# Nanobody design against a DC-UbP/UBTD2 N-terminal domain-containing protein from Selenastraceae

Target sequence: MGCFQSKEEAAPGARPRGGKQEQEVAQIRKAVWKADQPLTAAELKRRRDEFWDTQPYYGGSKEIWDVLKAAVASEPALAKVLLEAAEVKVVRHDMSVSYDSRGFRYELPQFVLADPTNLLP

Starting nanobody, numbered sequentially along the chain: EVQLVESGGGLVQPGGSLRLSCAASGFTVGSYLMSWVRQAPGKGLEWVSYIRKGSNKTNYADSVKGRFTISRDNSKNTLYLQMNSLRAEDTASYYCARLSLRGGIRFVWGQGTLVTVSS

None of these binders has been made or assayed, and all structures and outcomes are computed predictions.

## 1. L33->F/F107->W

The changes L33->F in CDR1 and F107->W in CDR3 give a large predicted gain, and this mutant becomes the incumbent. The binder adopts a different pose. F33 keeps the leucine's contacts with target V81 and A85 but loses E84. W107 only grazes target L78, V81 and L82, whereas F107 rested on both leucines. Larger aromatics may suit this nonpolar helical surface, but the contacts do not explain the size of the gain, and neither change is isolated.

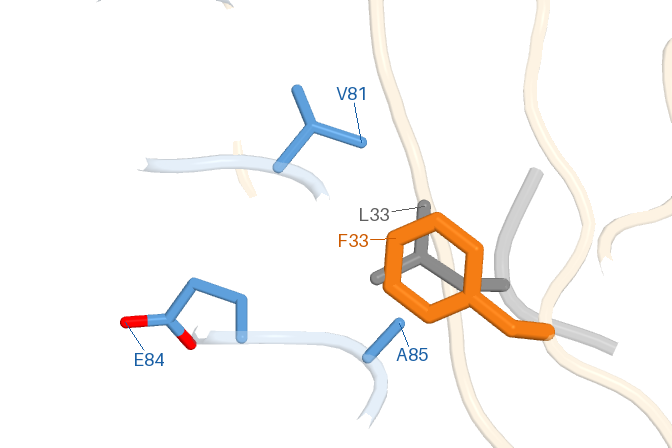
L33->F near target V81, E84 and A85, with the old side chain gray, the new one orange and target residues blue. Only one of the repeated predictions is pictured each time, with dashes for its possible hydrogen bonds; the discussion ignores those that don't recur across predictions.

## 2. G54->Y

G54->Y in CDR2 leaves predicted binding essentially unchanged, and the incumbent stays. Neither glycine nor tyrosine holds a steady contact with the target. The salt bridge from binder R52 to target E87 disappears without evident cost.

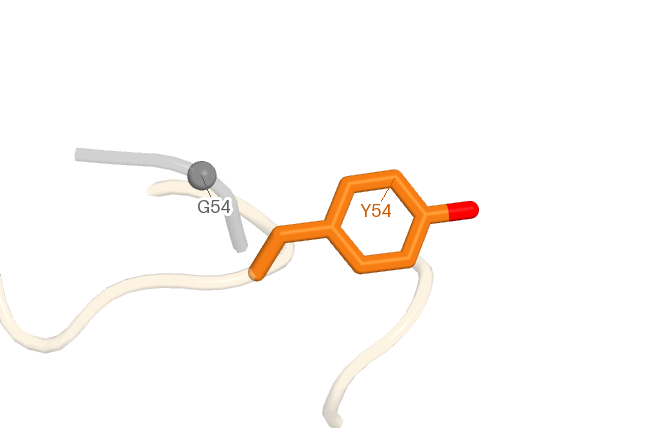
G54->Y, with no target residue near enough to draw.

## 3. Y32->F/L99->G

With Y32->F in CDR1 and L99->G in CDR3, the nanobody is far less likely to bind, by the model. No reliable pose emerges. Y32 has no steady target contact in the incumbent, while L99 lies against target L82. Glycine removes that nonpolar side chain and makes the loop more flexible, so it is the likelier cause.

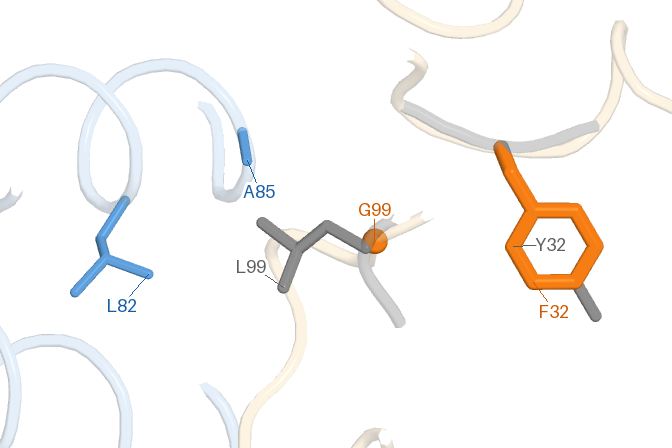
Y32->F/L99->G, overlaid on the earlier pose, with target L82 and A85.

## 4. F33->Y/L101->H

F33->Y with the CDR3 change L101->H is expected to reduce affinity sharply. The model cannot place this mutant with confidence. In the incumbent, F33 covers target V81 and A85, and L101 meets target E63, V67 and A86. Both changes bring polar groups to largely nonpolar contacts, and either could be responsible.

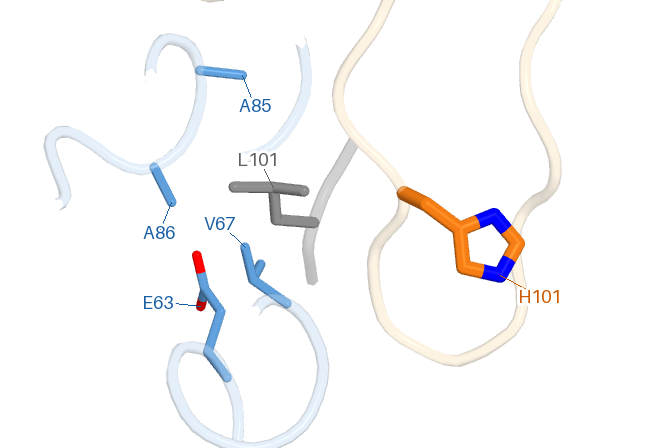
L101->H, overlaid on the earlier pose, with target E63, V67, A85 and A86.

## 5. Y50->L/R102->T

The mutant carrying Y50->L in CDR2 and R102->T in CDR3 is far inferior by the score. Its pose is uncertain. Y50 lies against target V81 and E84 in the incumbent, whereas R102 has no lasting contact. This points tentatively to position 50, where leucine offers no polar group to the neighboring glutamate.

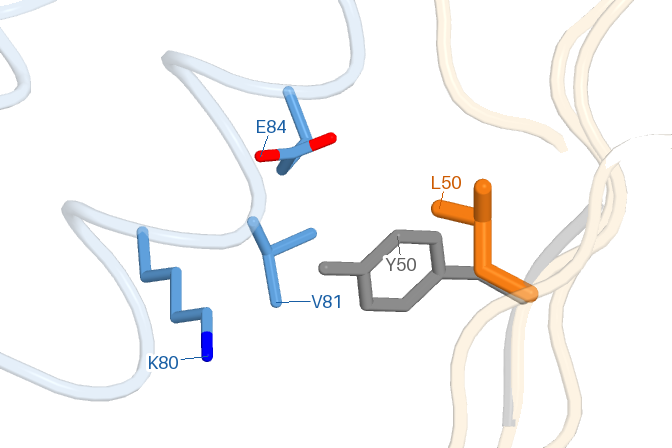
Y50->L, overlaid on the earlier pose, with target K80, V81 and E84.

## 6. Y50->K/W107->D

Y50->K/W107->D produces a large predicted loss. No dependable pose is found. Lysine could in principle pair with target E84, but aspartate at 107 puts a charge where tryptophan skims target L78, V81 and L82. Burying that charge is probably costly, although the two effects cannot be separated.

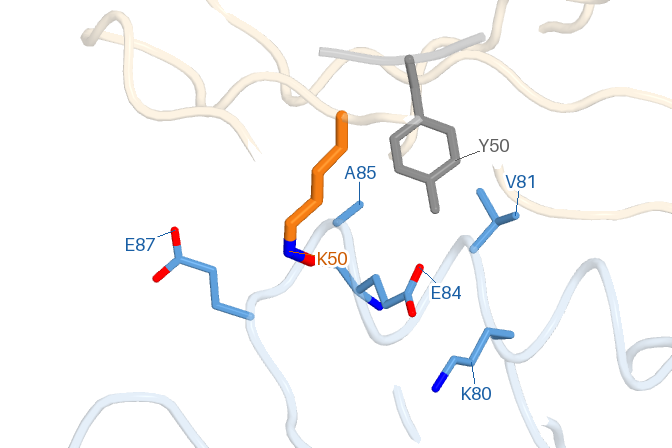
Y50->K with target K80, V81, E84, A85 and E87.

## 7. K57->R/L101->K

The modelled interaction gets much weaker with K57->R in CDR2 and L101->K. The model settles on no clear pose. K57 forms a salt bridge with target E84 in the incumbent, and arginine retains the necessary charge. Lysine at 101 is the more drastic change: despite nearby target E63, it probably fits poorly against nonpolar V67 and A86.

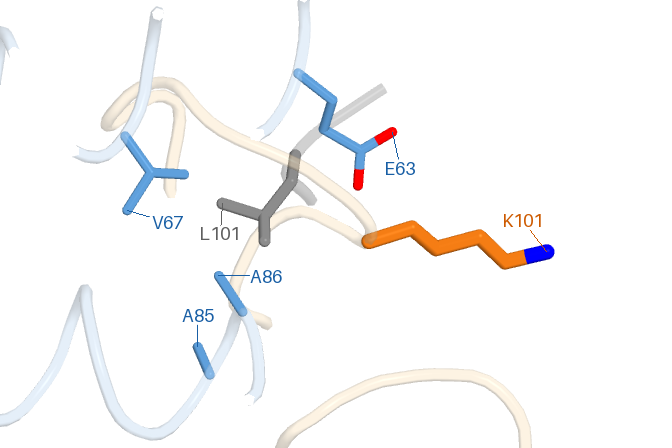
L101->K, overlaid on the earlier pose, with target E63, V67, A85 and A86.

## 8. Y50->D

Y50->D is expected to enhance affinity, and it is carried into the new incumbent. Aspartate gives up the tyrosine's contact with target V81 and sits against target E84, an unfavorable pairing of like charges. The local chemistry therefore does not explain the gain.

The pose shifts, however. Binder N59 gains a hydrogen bond to target E84, and framework L45 and W47 reach target L78 and K80, respectively. Meanwhile F33 loses target V81, W47 loses target L78, and L101 loses target E63. The short polar side chain may permit a better overall fit.

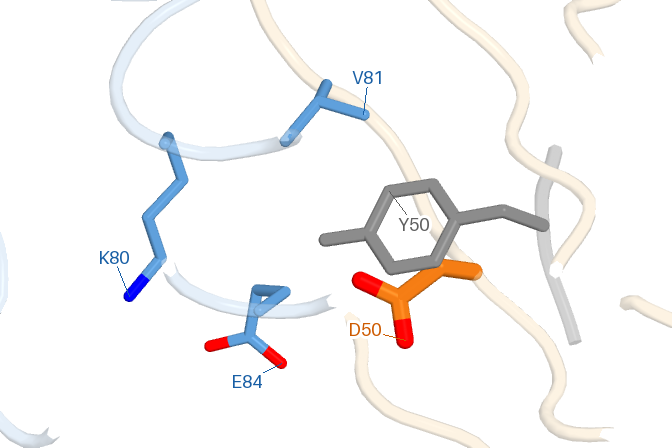
Y50->D with target K80, V81 and E84.

## 9. S35->T/R102->S

Combining S35->T in CDR1 with R102->S is superior by the score, and both changes enter the incumbent. Serine only brushes target V81, while threonine, with its extra methyl group, packs against it. In the shifted pose, binder F33 regains V81, and D50 no longer presses on target E84, though it remains close. Position 102 has no steady contact before or after. Better coverage of V81 is a plausible explanation, but R102->S may also contribute.

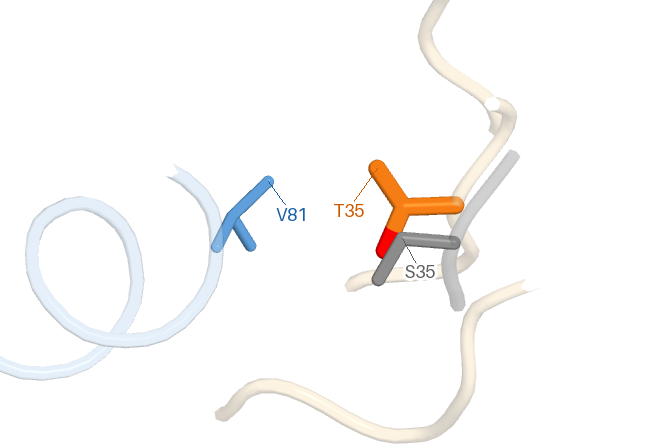
S35->T beside target V81.

## 10. L99->M/L101->N

L99->M/L101->N makes binding much less likely, by the model. The complex has no trustworthy pose. In the incumbent, L99 covers target V81, L82 and A85, and L101 covers target E63, V67, A85 and A86. Methionine stays nonpolar, so the polar asparagine is the stronger suspect.

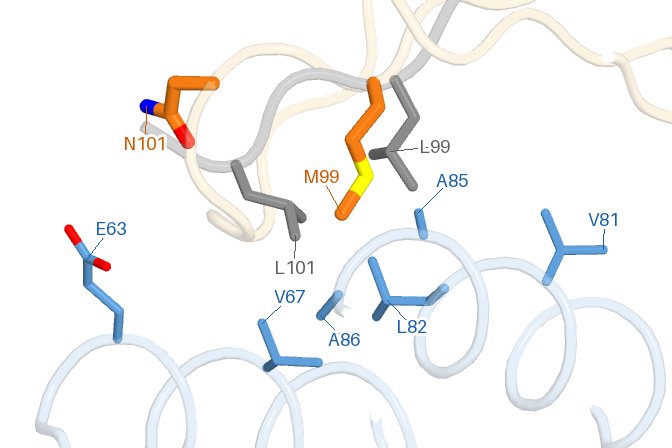
L99->M/L101->N with target E63, V67, V81, L82, A85 and A86.

## 11. N59->K/L99->E

A large predicted loss follows N59->K in CDR2 and L99->E. The binder's position cannot be modelled reliably. The first change replaces a hydrogen-bond partner of target E84 with a longer, charged chain. The second directs a carboxylate at target V81, L82 and A85, whose side chains probably cannot compensate for its loss of water.

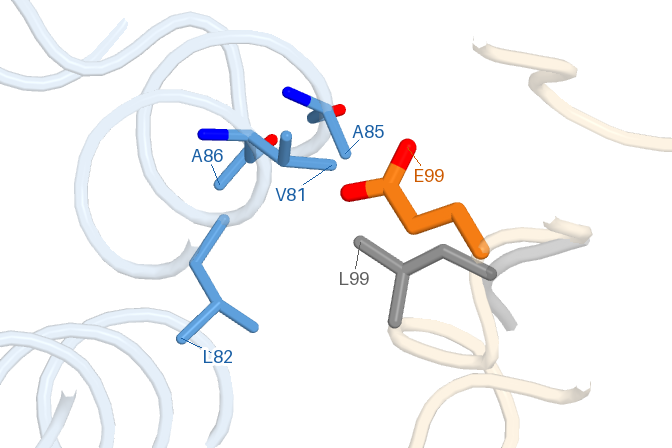
L99->E, overlaid on the earlier pose, with target V81, L82, A85 and A86.

## 12. F33->W/L101->F

F33->W/L101->F greatly weakens the modelled interaction. W33 keeps target V81 and A85 but loses E84, and F101 trades target E63 for L82. As the pose shifts, binder T35 leaves target V81, and R52 loses its hydrogen bond to the target A85 backbone and its packing on E87. The added bulk appears to displace neighboring contacts.

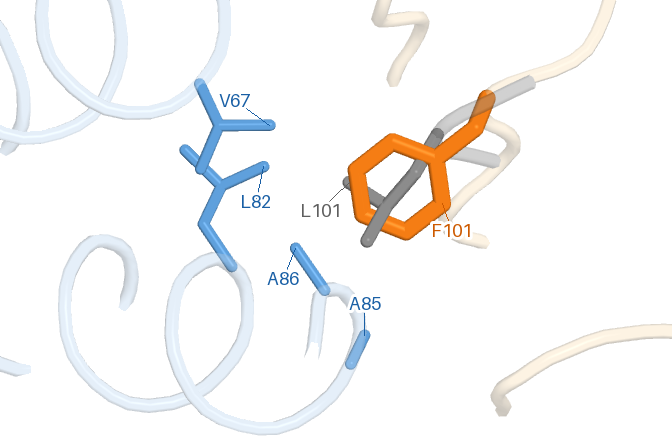
L101->F, with the old binder overlaid on the new pose, near target V67, L82, A85 and A86.

## 13. L99->V

L99->V is about level with the incumbent by the score and is not adopted. The shorter valine makes only light contact with target V81, L82 and A85. Binder F33 loses target V81, and R52 loses its hydrogen bond to the target A85 backbone. Position 99 seems to tolerate a somewhat smaller nonpolar side chain.

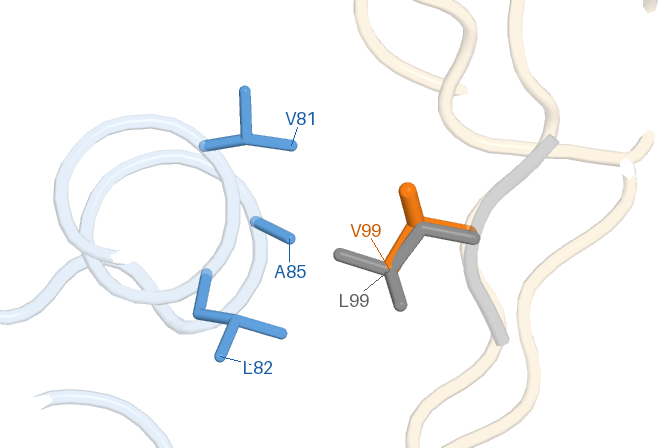
L99->V with target V81, L82 and A85.

## 14. G54->N/L99->V

G54->N/L99->V has no appreciable effect on predicted affinity, so the incumbent remains. V99 again only grazes target V81, L82 and A85, and binder F33 again loses V81. Asparagine at 54, like glycine and tyrosine, finds no steady partner on the target.

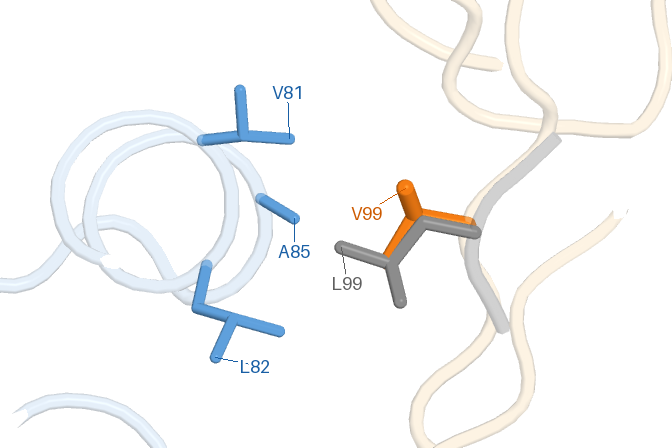
L99->V beside target V81, L82 and A85.

## 15. T35->D/R52->Y

With T35->D and the CDR2 change R52->Y, affinity is expected to fall steeply. No convincing pose results. In the incumbent, R52 hydrogen-bonds to the backbone of target E84 and A85 and forms a salt bridge with target E87, a combination tyrosine cannot reproduce. Aspartate at 35 also replaces a contact on target V81 with a charge. Either change could account for the loss.

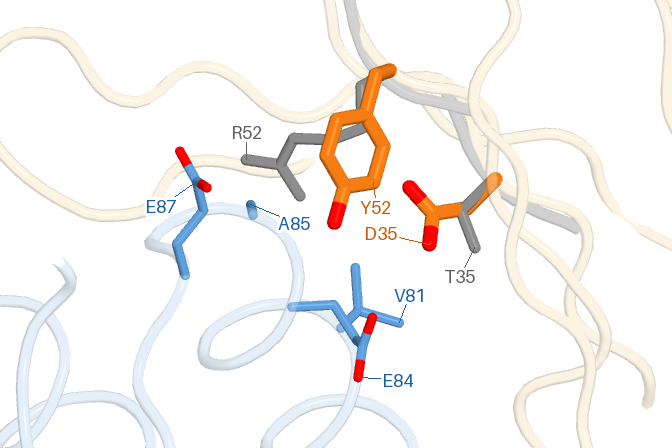
T35->D/R52->Y, overlaid on the earlier pose, with target V81, E84, A85 and E87.

## 16. F33->L/D50->Y

F33->L/D50->Y restores two starting residues and is inferior by the score. L33 retains only target A85, losing V81 and E84. Y50 packs against and hydrogen-bonds to target E84, but the pose shifts and binder N59 loses its own bond to that residue. Removing the like-charge pair evidently does not offset the other effects, consistent with mutant 8.

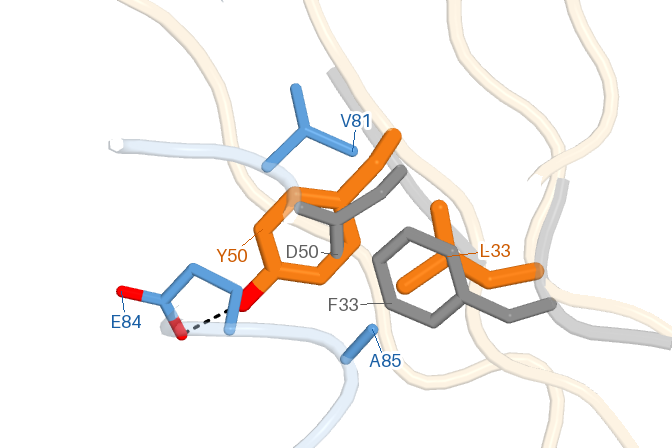
F33->L/D50->Y with target V81, E84 and A85.

## 17. L101->D

L101->D alone causes a large predicted loss. The model finds no credible pose. Aspartate replaces the leucine's nonpolar contacts with target V67, A85 and A86 and brings a negative charge toward target E63. This isolated change supports the inference that position 101 contributes to the losses in mutants 4, 7 and 10.

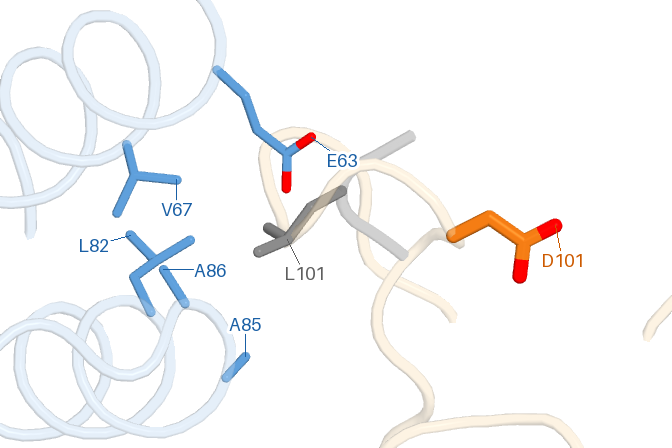
L101->D, overlaid on the earlier pose, with target E63, V67, L82, A85 and A86.

## 18. F33->W/R52->A

The F33->W/R52->A mutant is much less likely to bind, by the model. W33 keeps target E84 and A85 but loses V81, and alanine preserves none of the arginine's contacts. The shifted pose also separates binder N59 from target E84, L99 from target A85, and L101 from target V67. Both the larger ring and the missing arginine may contribute.

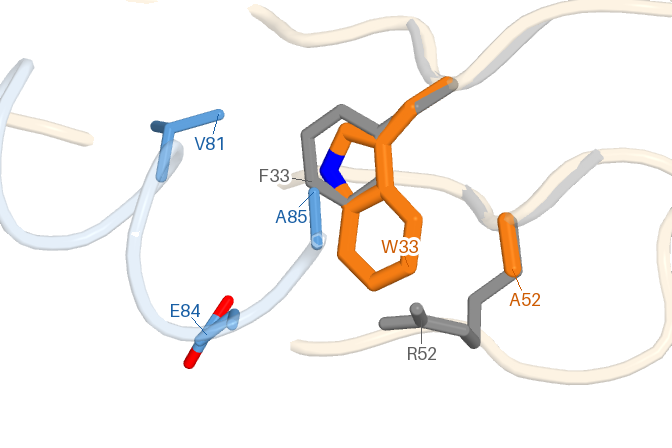
F33->W/R52->A, with the old binder overlaid on the new pose, near target V81, E84 and A85.

## 19. F33->W/T35->V

The modelled interaction gets far weaker with F33->W/T35->V. Valine preserves the threonine's contact with target V81, but W33 loses that residue. The pose shifts, and binder R52 loses both backbone hydrogen bonds and its packing on target E87. All three W33 mutants fare poorly, suggesting that tryptophan is too large here, though it never appears alone.

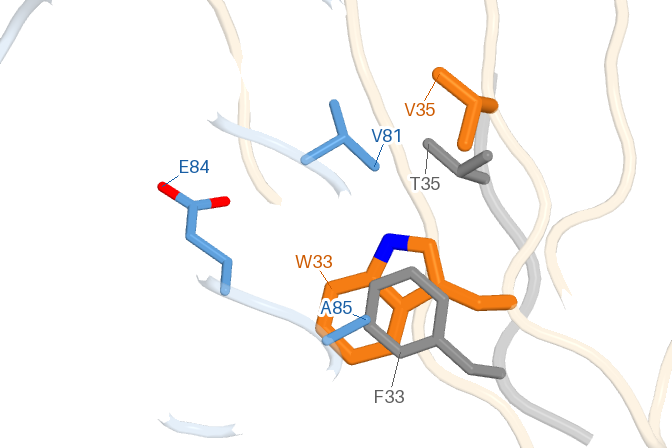
F33->W/T35->V with target V81, E84 and A85.

## The resulting design and what the target favors

Mutant 9 is the best design overall. It carries L33->F/S35->T/Y50->D/R102->S/F107->W, has a confidently modelled interface and shows a large predicted gain over the start.

Final sequence: EVQLVESGGGLVQPGGSLRLSCAASGFTVGSYFMTWVRQAPGKGLEWVSDIRKGSNKTNYADSVKGRFTISRDNSKNTLYLQMNSLRAEDTASYYCARLSLSGGIRWVWGQGTLVTVSS

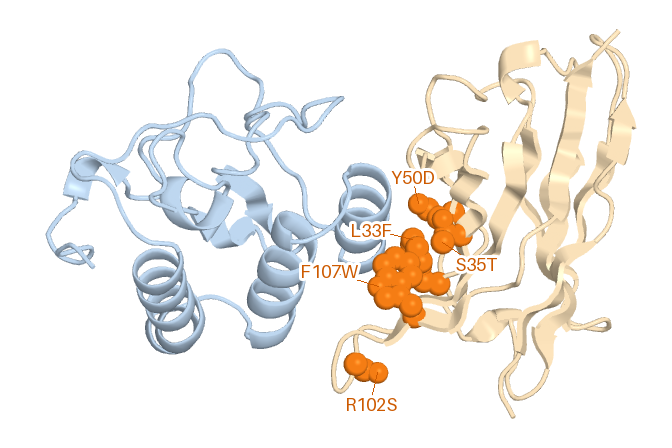
The final complex, with the target pale blue, the binder pale orange and side chains that differ from the start as orange spheres.

The predictions favor nonpolar coverage of the target's helical surface at V67, L78, V81, L82, A85 and A86. Binder F33, T35, L99, L101, I105 and W107 supply it, supported by framework L45, W47 and W109. Leucine is preferred at 101, leucine or valine at 99, and phenylalanine at 33, with a small, uncharged threonine at 35.

At the acidic edge, the model favors keeping binder R52 for target E87 and the E84 and A85 backbone, and N59 for target E84. It prefers aspartate to tyrosine at 50 despite the nearby like charge. Binder positions 54 and 102 make no steady contact.

The predictions argue against charges at binder positions 35, 99, 101 and 107, glycine at 99, polar or aromatic residues at 101, tryptophan at 33, and replacing R52. Of these, only L101->D is assessed alone, so the rest are inferences from paired changes.